# Mutating a nanobody against a CopG family transcriptional regulator

The target was a CopG family transcriptional regulator from a Betaproteobacteria bacterium, possibly a single domain of the full protein. The site was a largely acidic surface formed by helices, adjoining strands and loops, and the binder was a 120-residue nanobody (VHH).

Target sequence: MNIGYVALTIPDDVVTWINGHFREIDRATAIGLLEDAVDEWDKPVEARLLRCLVIGARGDIDRLSDLVEELRIDNEDVILSGEYESRGGDLVKVRDLNEPLGDS

Starting nanobody sequence: QVQLVESGGGLVQPGGSLRLSCAASGFTLGNFFNSWVRQAPGEGFEWVSSILKSGRTIDGDSAKGRFTTSRDDAKNTLYLQMSNLQPEDTGVYYCATEELEDGELKLYSWGQGTQVTVSS

Predicted starting complex, target first:
Amino acid sequence: MNIGYVALTIPDDVVTWINGHFREIDRATAIGLLEDAVDEWDKPVEARLLRCLVIGARGDIDRLSDLVEELRIDNEDVILSGEYESRGGDLVKVRDLNEPLGDS
Amino acid sequence: QVQLVESGGGLVQPGGSLRLSCAASGFTLGNFFNSWVRQAPGEGFEWVSSILKSGRTIDGDSAKGRFTTSRDDAKNTLYLQMSNLQPEDTGVYYCATEELEDGELKLYSWGQGTQVTVSS
Repeated sequence: MNIGYVALTIPDDVVTWINGHFREIDRATAIGLLEDAVDEWDKPVEARLLRCLVIGARGDIDRLSDLVEELRIDNEDVILSGEYESRGGDLVKVRDLNEPLGDS
Repeated sequence: QVQLVESGGGLVQPGGSLRLSCAASGFTLGNFFNSWVRQAPGEGFEWVSSILKSGRTIDGDSAKGRFTTSRDDAKNTLYLQMSNLQPEDTGVYYCATEELEDGELKLYSWGQGTQVTVSS
């Protein structure tokens, strides 16, 4: 796969995250799942949603596939999965994924 | 006209089971995030679990392994199946619905609660 072509479709921070958090055998599949999701929508998929997908998947390719299918139904489940976590007996927002990954 | 009504609470012995229900009217549960929240006497609220619009659940630490949240879209009803109940599970159980607004979960509706008492 041409890295320049992927950069035109999938943001660099998302690609870097995949390379750092998914098993090597799964990385091409993960990128392909995101590219297919982007190609199937009537509108450009926001970088936020792509970040939520890979964060929510937690390095699990089957979970990423499930989240991509959820995006076709409703993007708010995907946003919740990427931006919220259980902390201290509460469900709280822990990330703003309008910001690039890696800023923690 | 929006309403959530919890039911199914009661007195149960330690180790017992209960199934709570939350019937919604005036809106469709599946268009929102739905949660169970509880409050022990004299304590703050504790989030128990949530169910997403897709039907996937997110469980709090108190729920893992013992409680199962489900939603029946045809009946517009949320359920909490509780098993292996212990005295520390005593409290008032509420169902709540939330929506994302500008990236933040905001309360849409909140029930009046149903009492669960676990005692010998």

All structures and binding outcomes here were computed, and none was measured experimentally. Residues were numbered sequentially along each chain, without an antibody numbering scheme.

In the starting model, the binder's CDR2 loop faced the target's Glu70, Asp74, Glu76 and Asp77, while CDR3 reached the target's Ile79, Leu80, Tyr84 and Lys93. Binder Phe33 in CDR1 also touched target Leu80. Framework Trp47 lay against the target's Ser86, Asp90 and Leu91, with a backbone hydrogen bond to target Gly89. Each variant was made from the running best and compared with it.

## 1. Leu100Lys

There was reason to expect that Leu100Lys would make binding to the target much weaker. The binder's Leu100, in CDR3, had packed against the target's Glu76, Ile79 and Tyr84. The lysine variant could not be placed on the target with confidence, so its contacts were unknown. A charged group was probably a poor fit beside the isoleucine and the aromatic ring, even with a glutamate nearby. The starting design remained the running best.

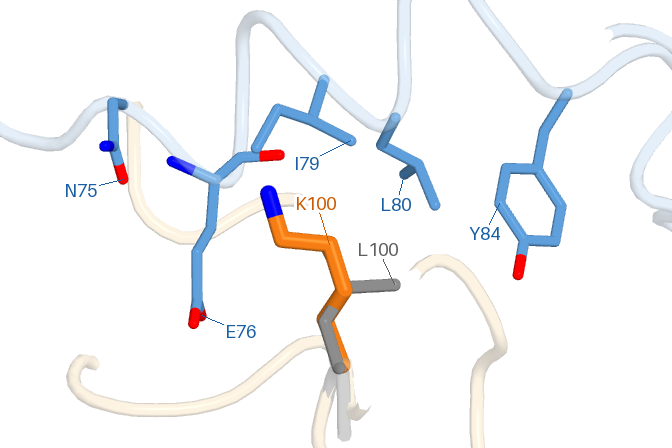
Leu100Lys laid onto the earlier pose near target Glu76, Ile79 and Tyr84, with the old side chain gray, the new one orange and target residues blue. Only one of the repeated predictions is pictured each time, with dashes for its possible hydrogen bonds; the description keeps to bonds found in a majority of the models.

## 2. Ser54Leu

Ser54Leu was predicted to leave the binder's hold on the target much tighter than that of the running best. The CDR2 serine had touched target Glu70 and hydrogen-bonded to target Asp77. Leucine gave up the side-chain hydrogen bond, kept the backbone one, and packed against the target's Glu70, Ile73 and Asp74. Binder Lys53 stopped packing on target Asp77.

Even acidic side chains have nonpolar carbons, and covering more of this surface plausibly outweighed the lost bond. Leu54 was carried forward.

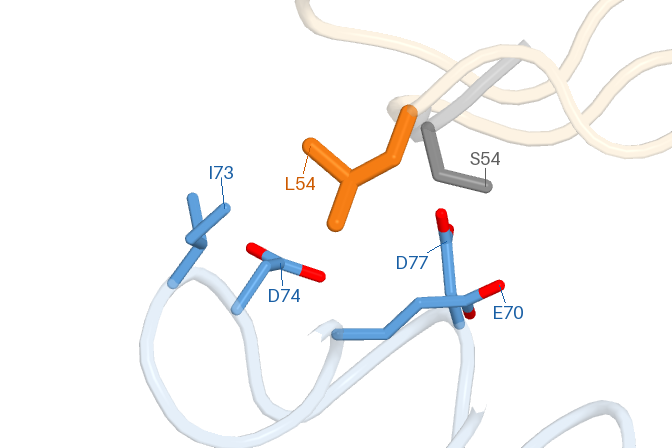
Ser54Leu beside target Glu70, Ile73, Asp74 and Asp77.

## 3. Arg56Tyr/Glu99Arg/Gly103Asp

Versus the running best, Arg56Tyr/Glu99Arg/Gly103Asp was predicted to bind better. In CDR2, Arg56 had made a salt bridge with target Glu70 and a hydrogen bond with target Ser81. Tyrosine instead packed on the target's Arg63 and Asp66 and hydrogen-bonded to the latter. In CDR3, Glu99 had lacked a stable contact, whereas arginine paired with target Glu76. Gly103 had made backbone hydrogen bonds to the target's Tyr84 and Lys93, and aspartate formed a salt bridge with target Arg48.

Elsewhere, binder Lys53 picked up target Glu70, and binder Phe33 shifted from the target's Glu76 and Asp77 toward its Leu91. Better charge matching may have helped, but no single mutation could be credited. All three were carried forward.

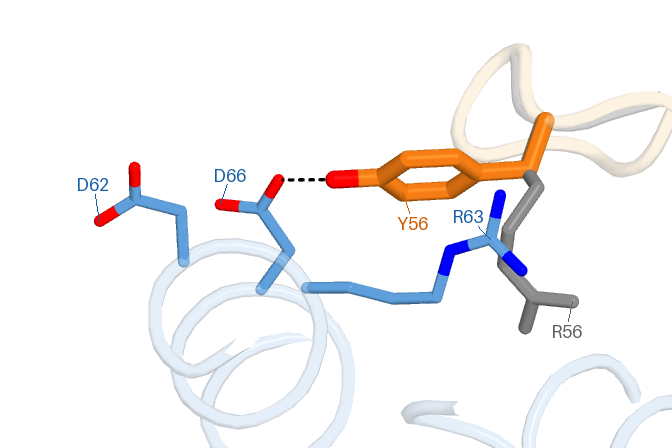
Arg56Tyr near target Asp62, Arg63 and Asp66, with the old binder laid onto the new pose.

## 4. Leu52Asn/Tyr56Trp/Arg99Ala

Variant Leu52Asn/Tyr56Trp/Arg99Ala behaved in the models as a severely compromised binder. Leu52, in CDR2, had packed on the target's Asp77 and Leu80, and asparagine kept only Asp77. Trp56 added packing on target Leu67 but lacked tyrosine's hydrogen bond to target Asp66. Ala99 only grazed target Glu76, ending that salt bridge.

Binder Asp103 gained a salt bridge to target Lys93, while binder Leu105 left target Tyr84. Any of these losses could have contributed, and the mutations were not kept.

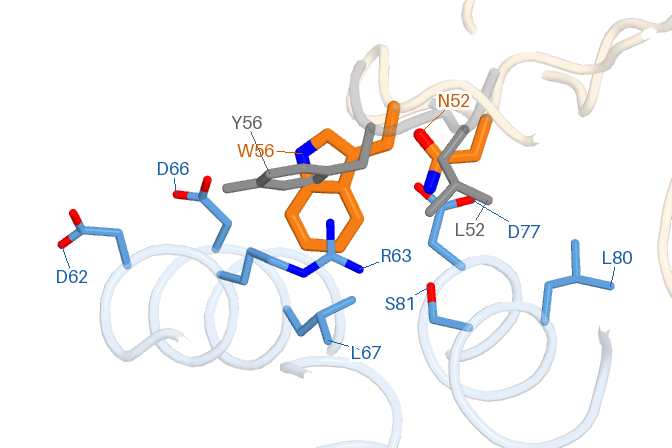
Tyr56Trp and Leu52Asn among target Arg63, Asp66, Leu67, Asp77 and Leu80.

## 5. Leu52His

There was reason to expect that Leu52His would weaken binding greatly. Histidine still touched target Asp77 and gained packing and a hydrogen bond with target Ser81, but it lost leucine's contact with target Leu80. This single mutation suggested that a new polar contact could not stand in for the nonpolar fit of leucine against leucine. Leu52 stayed.

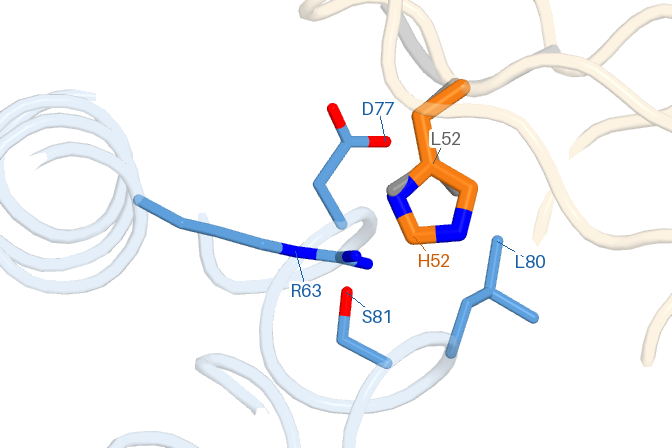
Leu52His near target Asp77, Leu80 and Ser81.

## 6. Leu52Ala/Tyr56Leu/Asp103Lys

Leu52Ala/Tyr56Leu/Asp103Lys left the binder's modelled hold much looser than that of the running best. No reliable pose emerged, so only the old contacts could guide interpretation. Alanine shortened the side chain that had reached target Leu80, leucine removed the hydroxyl that had bonded to target Asp66, and lysine reversed the charge that had paired with target Arg48. Their effects could not be separated, and none was retained.

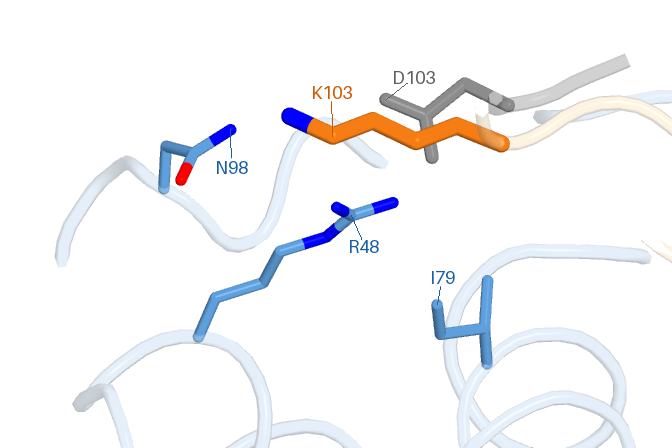
Asp103Lys laid onto the earlier pose near target Arg48, Ile79 and Asn98.

## 7. Tyr56Arg/Arg99Glu/Glu101Leu

Versus the running best, Tyr56Arg/Arg99Glu/Glu101Leu was predicted to bind worse. The first two mutations restored starting residues. Arg56 regained its bonds to the target's Glu70 and Ser81, but sat close to the like charge of target Arg63. Glu99 lost the salt bridge to target Glu76, and binder Lys53 lost its bridge to target Glu70. Position 101 in CDR3 had no lasting target contact as either residue.

Because Asp103 was still present, the result suggested that Tyr56, Arg99 or both were useful, although an indirect effect of Leu101 remained possible. The running best was unchanged.

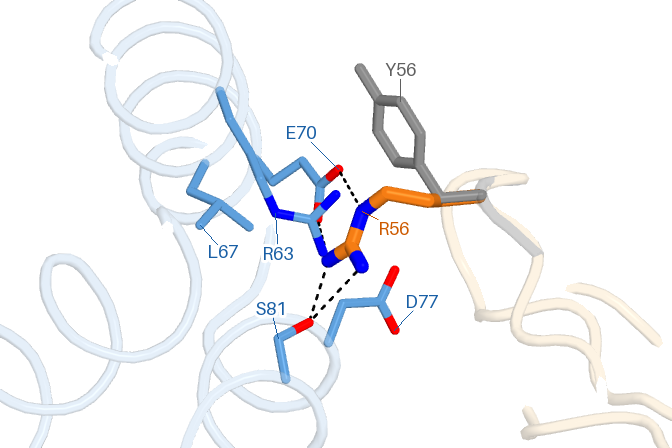
Tyr56Arg near target Arg63, Glu70 and Ser81, with the old binder laid onto the new pose.

## 8. Leu54Arg

Variant Leu54Arg behaved computationally as a badly compromised binder. In the running best, Leu54 now packed on the target's Asp66, Leu67, Glu70 and Asp77. Arginine kept only the Glu70 packing and the backbone hydrogen bond to Asp77, and formed no salt bridge despite the surrounding acids. Binder Lys53 also lost its bridge to target Glu70, and binder Tyr56 its hydrogen bond to target Asp66. Position 54 appeared to need nonpolar packing more than a complementary charge, and leucine was kept.

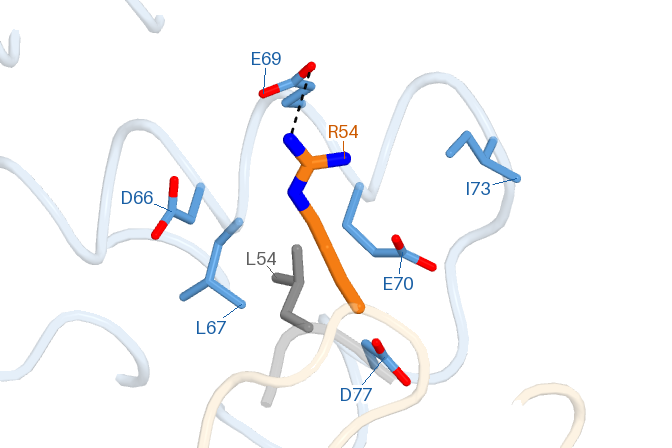
Leu54Arg among target Asp66, Leu67, Glu70 and Asp77.

## 9. Ser50Gly

There was reason to expect that Ser50Gly would make binding stronger. Ser50, in CDR2, had only brushed target Leu91, and glycine made no persistent contact. The gain appeared elsewhere, as binder Leu105 began to pack on target Leu91. Removing the small polar side chain may have made room for the two leucines to meet. Gly50 was carried forward.

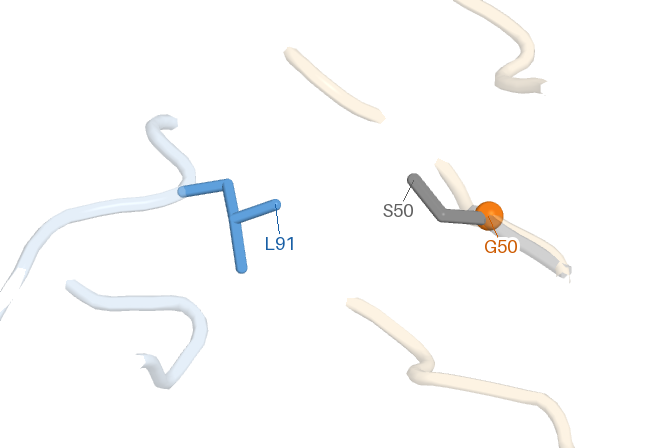
Ser50Gly beside target Leu91.

## 10. Phe33Trp

Phe33Trp was predicted to loosen the binder's hold relative to the running best. Both aromatic side chains packed on the target's Leu80 and Leu91, so the contacts did not explain the decline. The larger ring may have fitted this CDR1 position less comfortably. Phe33 was retained.

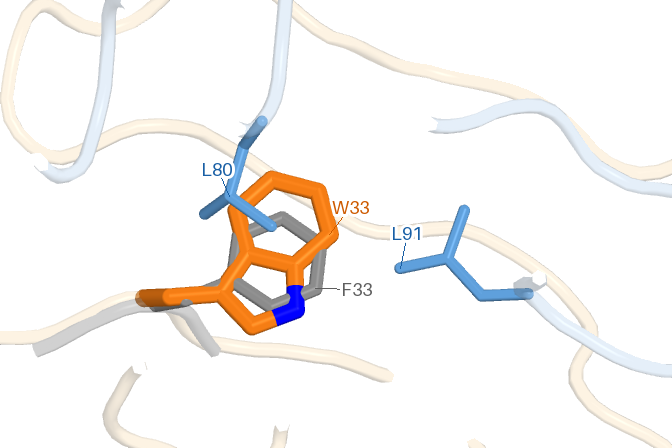
Phe33Trp against target Leu80 and Leu91.

## 11. Leu105Trp

Versus the running best, Leu105Trp was predicted to bind about equally well. The CDR3 leucine had packed on the target's Leu80, Tyr84 and Leu91. Tryptophan kept the first two and traded Leu91 for target Glu76. Binder Lys53 lost packing on that glutamate, and binder Leu100 and Asp103 lost contacts with target Tyr84. The added bulk seemed to redistribute contacts without a net benefit, so Leu105 stayed.

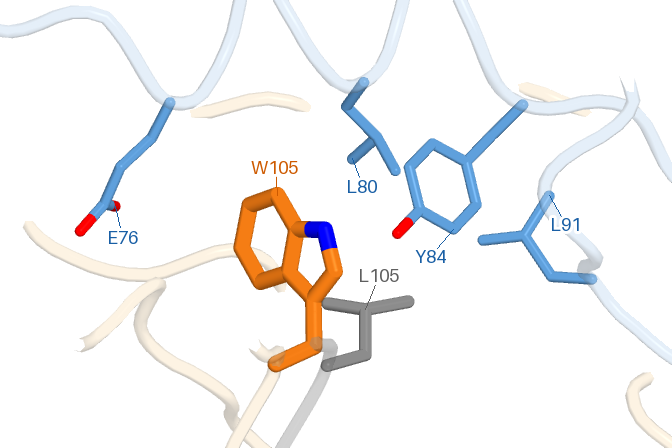
Leu105Trp among target Glu76, Leu80, Tyr84 and Leu91.

## 12. Phe33Pro/Lys53Tyr/Arg99Tyr

Variant Phe33Pro/Lys53Tyr/Arg99Tyr behaved as a greatly impaired binder in the predictions. Lys53, in CDR2, had formed salt bridges with the target's Glu70, Asp74 and Glu76. Tyrosine lost them all, leaving packing on Glu70 and the backbone hydrogen bond to target Asp77. Tyr99 scarcely reached target Glu76, arginine's former partner. Pro33 kept target Leu80 but exchanged target Leu91 for Glu76.

Removing two positive charges from opposite an acidic patch was a likely cause, though the proline could also have mattered. The variant was set aside.

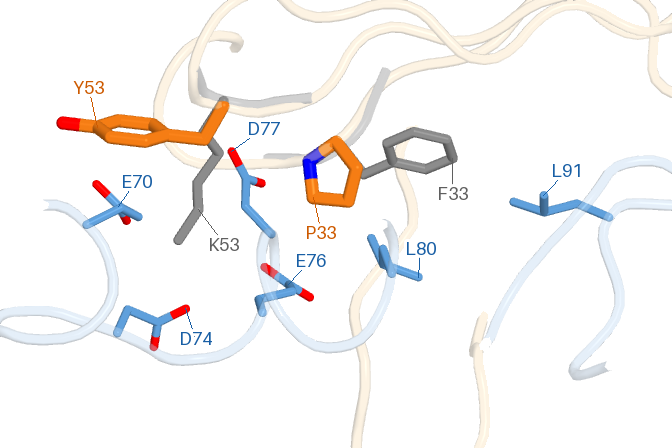
Lys53Tyr and Phe33Pro near target Glu70, Asp74, Glu76, Leu80 and Leu91.

## 13. Leu52Lys

There was reason to expect that Leu52Lys would make binding far weaker. Lysine still packed on the target's Asp77 and Leu80, and added a salt bridge to target Glu70 and hydrogen bonds to target Ser81 and the Asp77 backbone. However, binder Lys53 lost its own bridge to Glu70, and binder Leu54 shifted from the target's Asp66 and Leu67 to its Ile73.

The new lysine may have competed with its neighbour and paid a price for burying its charge. Touching target Leu80 was evidently not sufficient, and Leu52 was kept.

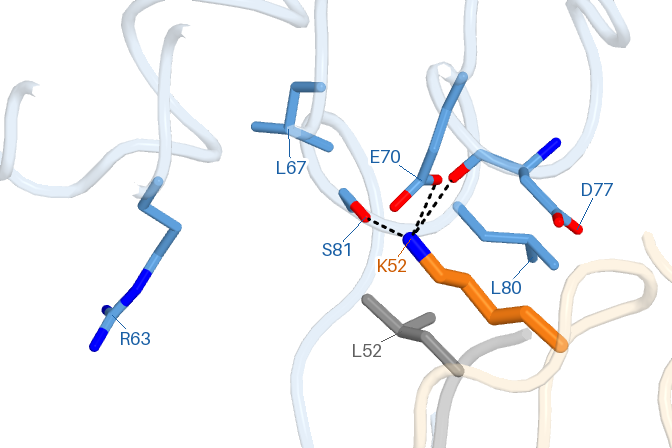
Leu52Lys among target Glu70, Asp77, Leu80 and Ser81.

## 14. Leu52Gly

Leu52Gly left the predicted hold looser than that of the running best. Glycine lost target Leu80 and made only marginal contact with target Asp77, on which binder Lys53 also stopped packing. The decline was smaller than with histidine or lysine, suggesting that a gap here cost less than an ill-suited polar side chain. Leucine was again retained.

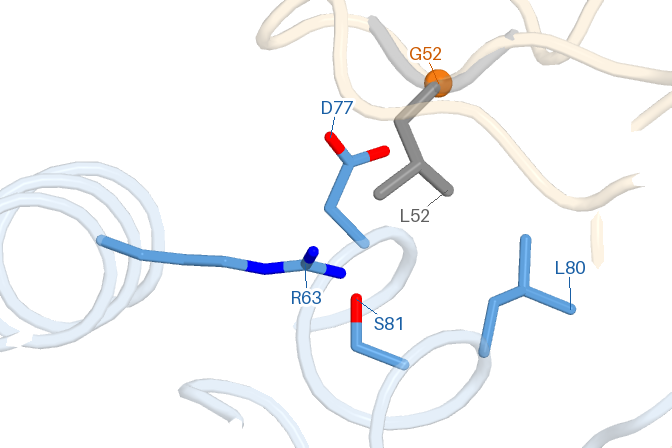
Leu52Gly near target Asp77 and Leu80.

## 15. Tyr56Glu

Versus the running best, Tyr56Glu was expected to bind worse. Glutamate formed salt bridges with the target's Arg58 and Arg63 and still packed on Arg63, but lost tyrosine's packing and hydrogen bond with target Asp66. Binder Lys53 and Leu54 also lost packing on the target's Glu76 and Asp77, respectively. With both charges present on this part of the target, a neutral ring bearing a hydroxyl may have suited it better than either an acid or a base. Tyr56 stayed.

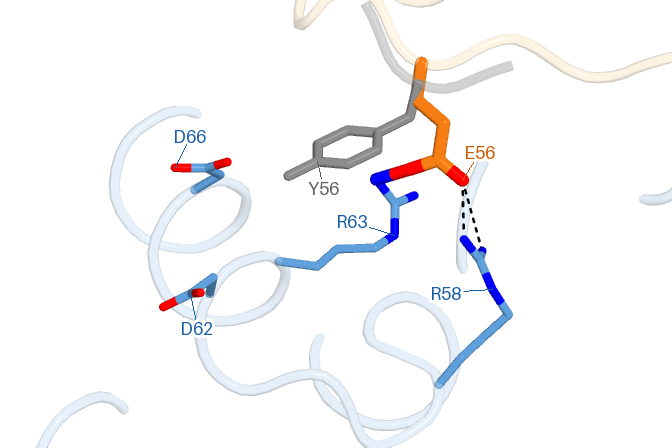
Tyr56Glu near target Arg58, Asp62, Arg63 and Asp66.

## 16. Glu104Trp

Variant Glu104Trp behaved in the models as a binder roughly equivalent to the running best. Glu104, in CDR3, had paired with target Lys93 in the starting design, but by now it only skimmed target Tyr84. Tryptophan did the same. Tolerance of such different side chains suggested a peripheral position, and the mutation was not adopted.

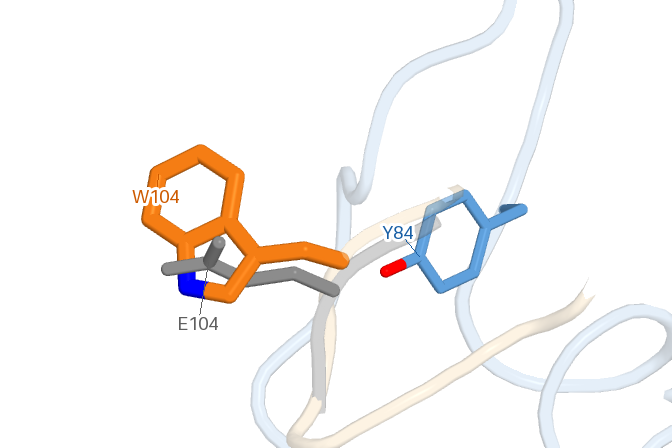
Glu104Trp beside target Tyr84.

## 17. Lys53Asp/Leu54Met/Asp59Thr

There was reason to expect that Lys53Asp/Leu54Met/Asp59Thr would weaken binding sharply. Asp53 replaced lysine's salt bridges with a negative charge close to the target's Glu70, Asp74, Glu76 and Asp77. Met54 preserved leucine's contacts, and position 59 in CDR2 hardly met target Ser86 as either residue. Repulsion at position 53 was the most plausible explanation, although that mutation was not tested alone. None of the three was kept.

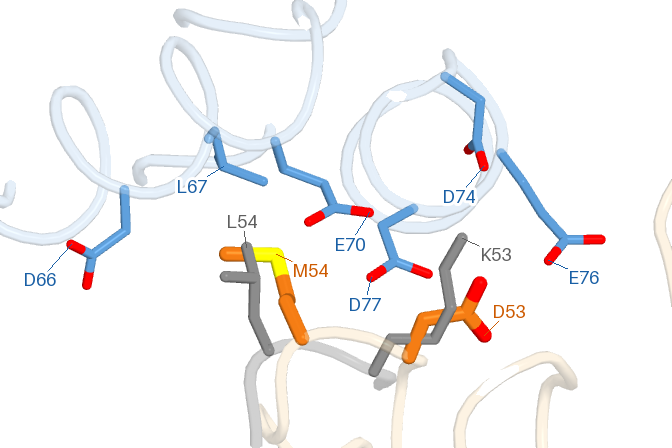
Lys53Asp and Leu54Met among target Asp66, Leu67, Glu70, Asp74, Glu76 and Asp77.

## 18. Arg99Lys

Arg99Lys left the binder's predicted hold about as it was in the running best. Lysine preserved arginine's salt bridge with target Glu76, suggesting that the positive charge mattered more than the shape of the group carrying it. Arg99 was retained.

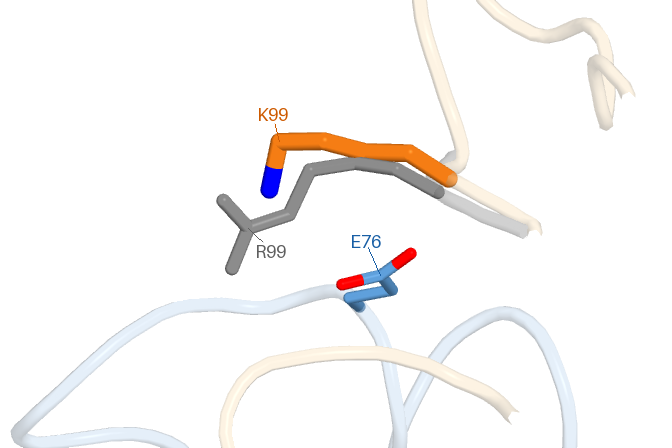
Arg99Lys beside target Glu76.

## The resulting design and what the target favors

The overall best was variant 9, which carried Ser50Gly/Ser54Leu/Arg56Tyr/Glu99Arg/Gly103Asp relative to the start. It was predicted to bind far better than the starting nanobody, with a confidently modelled interface.

Final nanobody sequence: QVQLVESGGGLVQPGGSLRLSCAASGFTLGNFFNSWVRQAPGEGFEWVSGILKLGYTIDGDSAKGRFTTSRDDAKNTLYLQMSNLQPEDTGVYYCATERLEDDELKLYSWGQGTQVTVSS

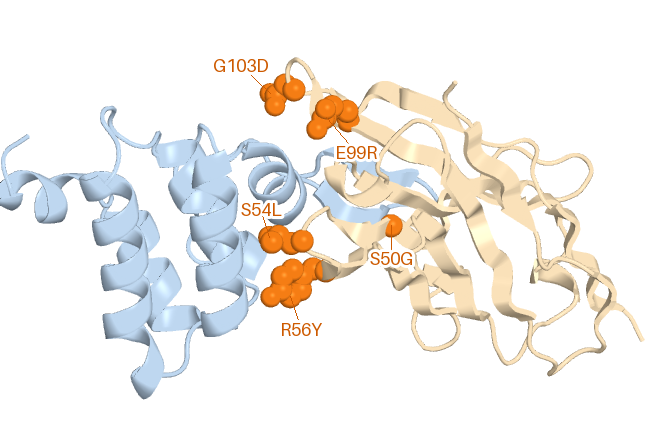
The final complex, with the target pale blue, the binder pale orange and side chains that differ from the start shown as orange spheres.

The predictions favored nonpolar packing across the site, even among its acidic residues. On the binder, this meant leucine at 52 against target Leu80, at 54 against target Leu67 and the neighbouring acids, and at 100 against the target's Ile79 and Tyr84. Binder Phe33 and Leu105 covered the target's Leu80 and Leu91, apparently helped by the absence of a side chain at binder position 50. Framework Trp47 kept its contacts around target Leu91 but was never varied.

Charges were favored at specific places: binder Lys53 facing the target's Glu70, Asp74 and Glu76, arginine or lysine at 99 facing target Glu76, and Asp103 facing the target's Arg48 and Lys93. Support for these came largely from combined mutations. At binder position 56, tyrosine was the preferred partner for the target's Arg63 and Asp66.

The predictions argued against polar or charged replacements for the binder's leucines at 52, 54 and 100, against losing the positive charge at 53, and against an acid at 56. Tryptophan was unfavorable at 33 and offered nothing at 104 or 105. New salt bridges and hydrogen bonds did not improve predicted binding in the single mutants where they came at the expense of CDR2's existing packing.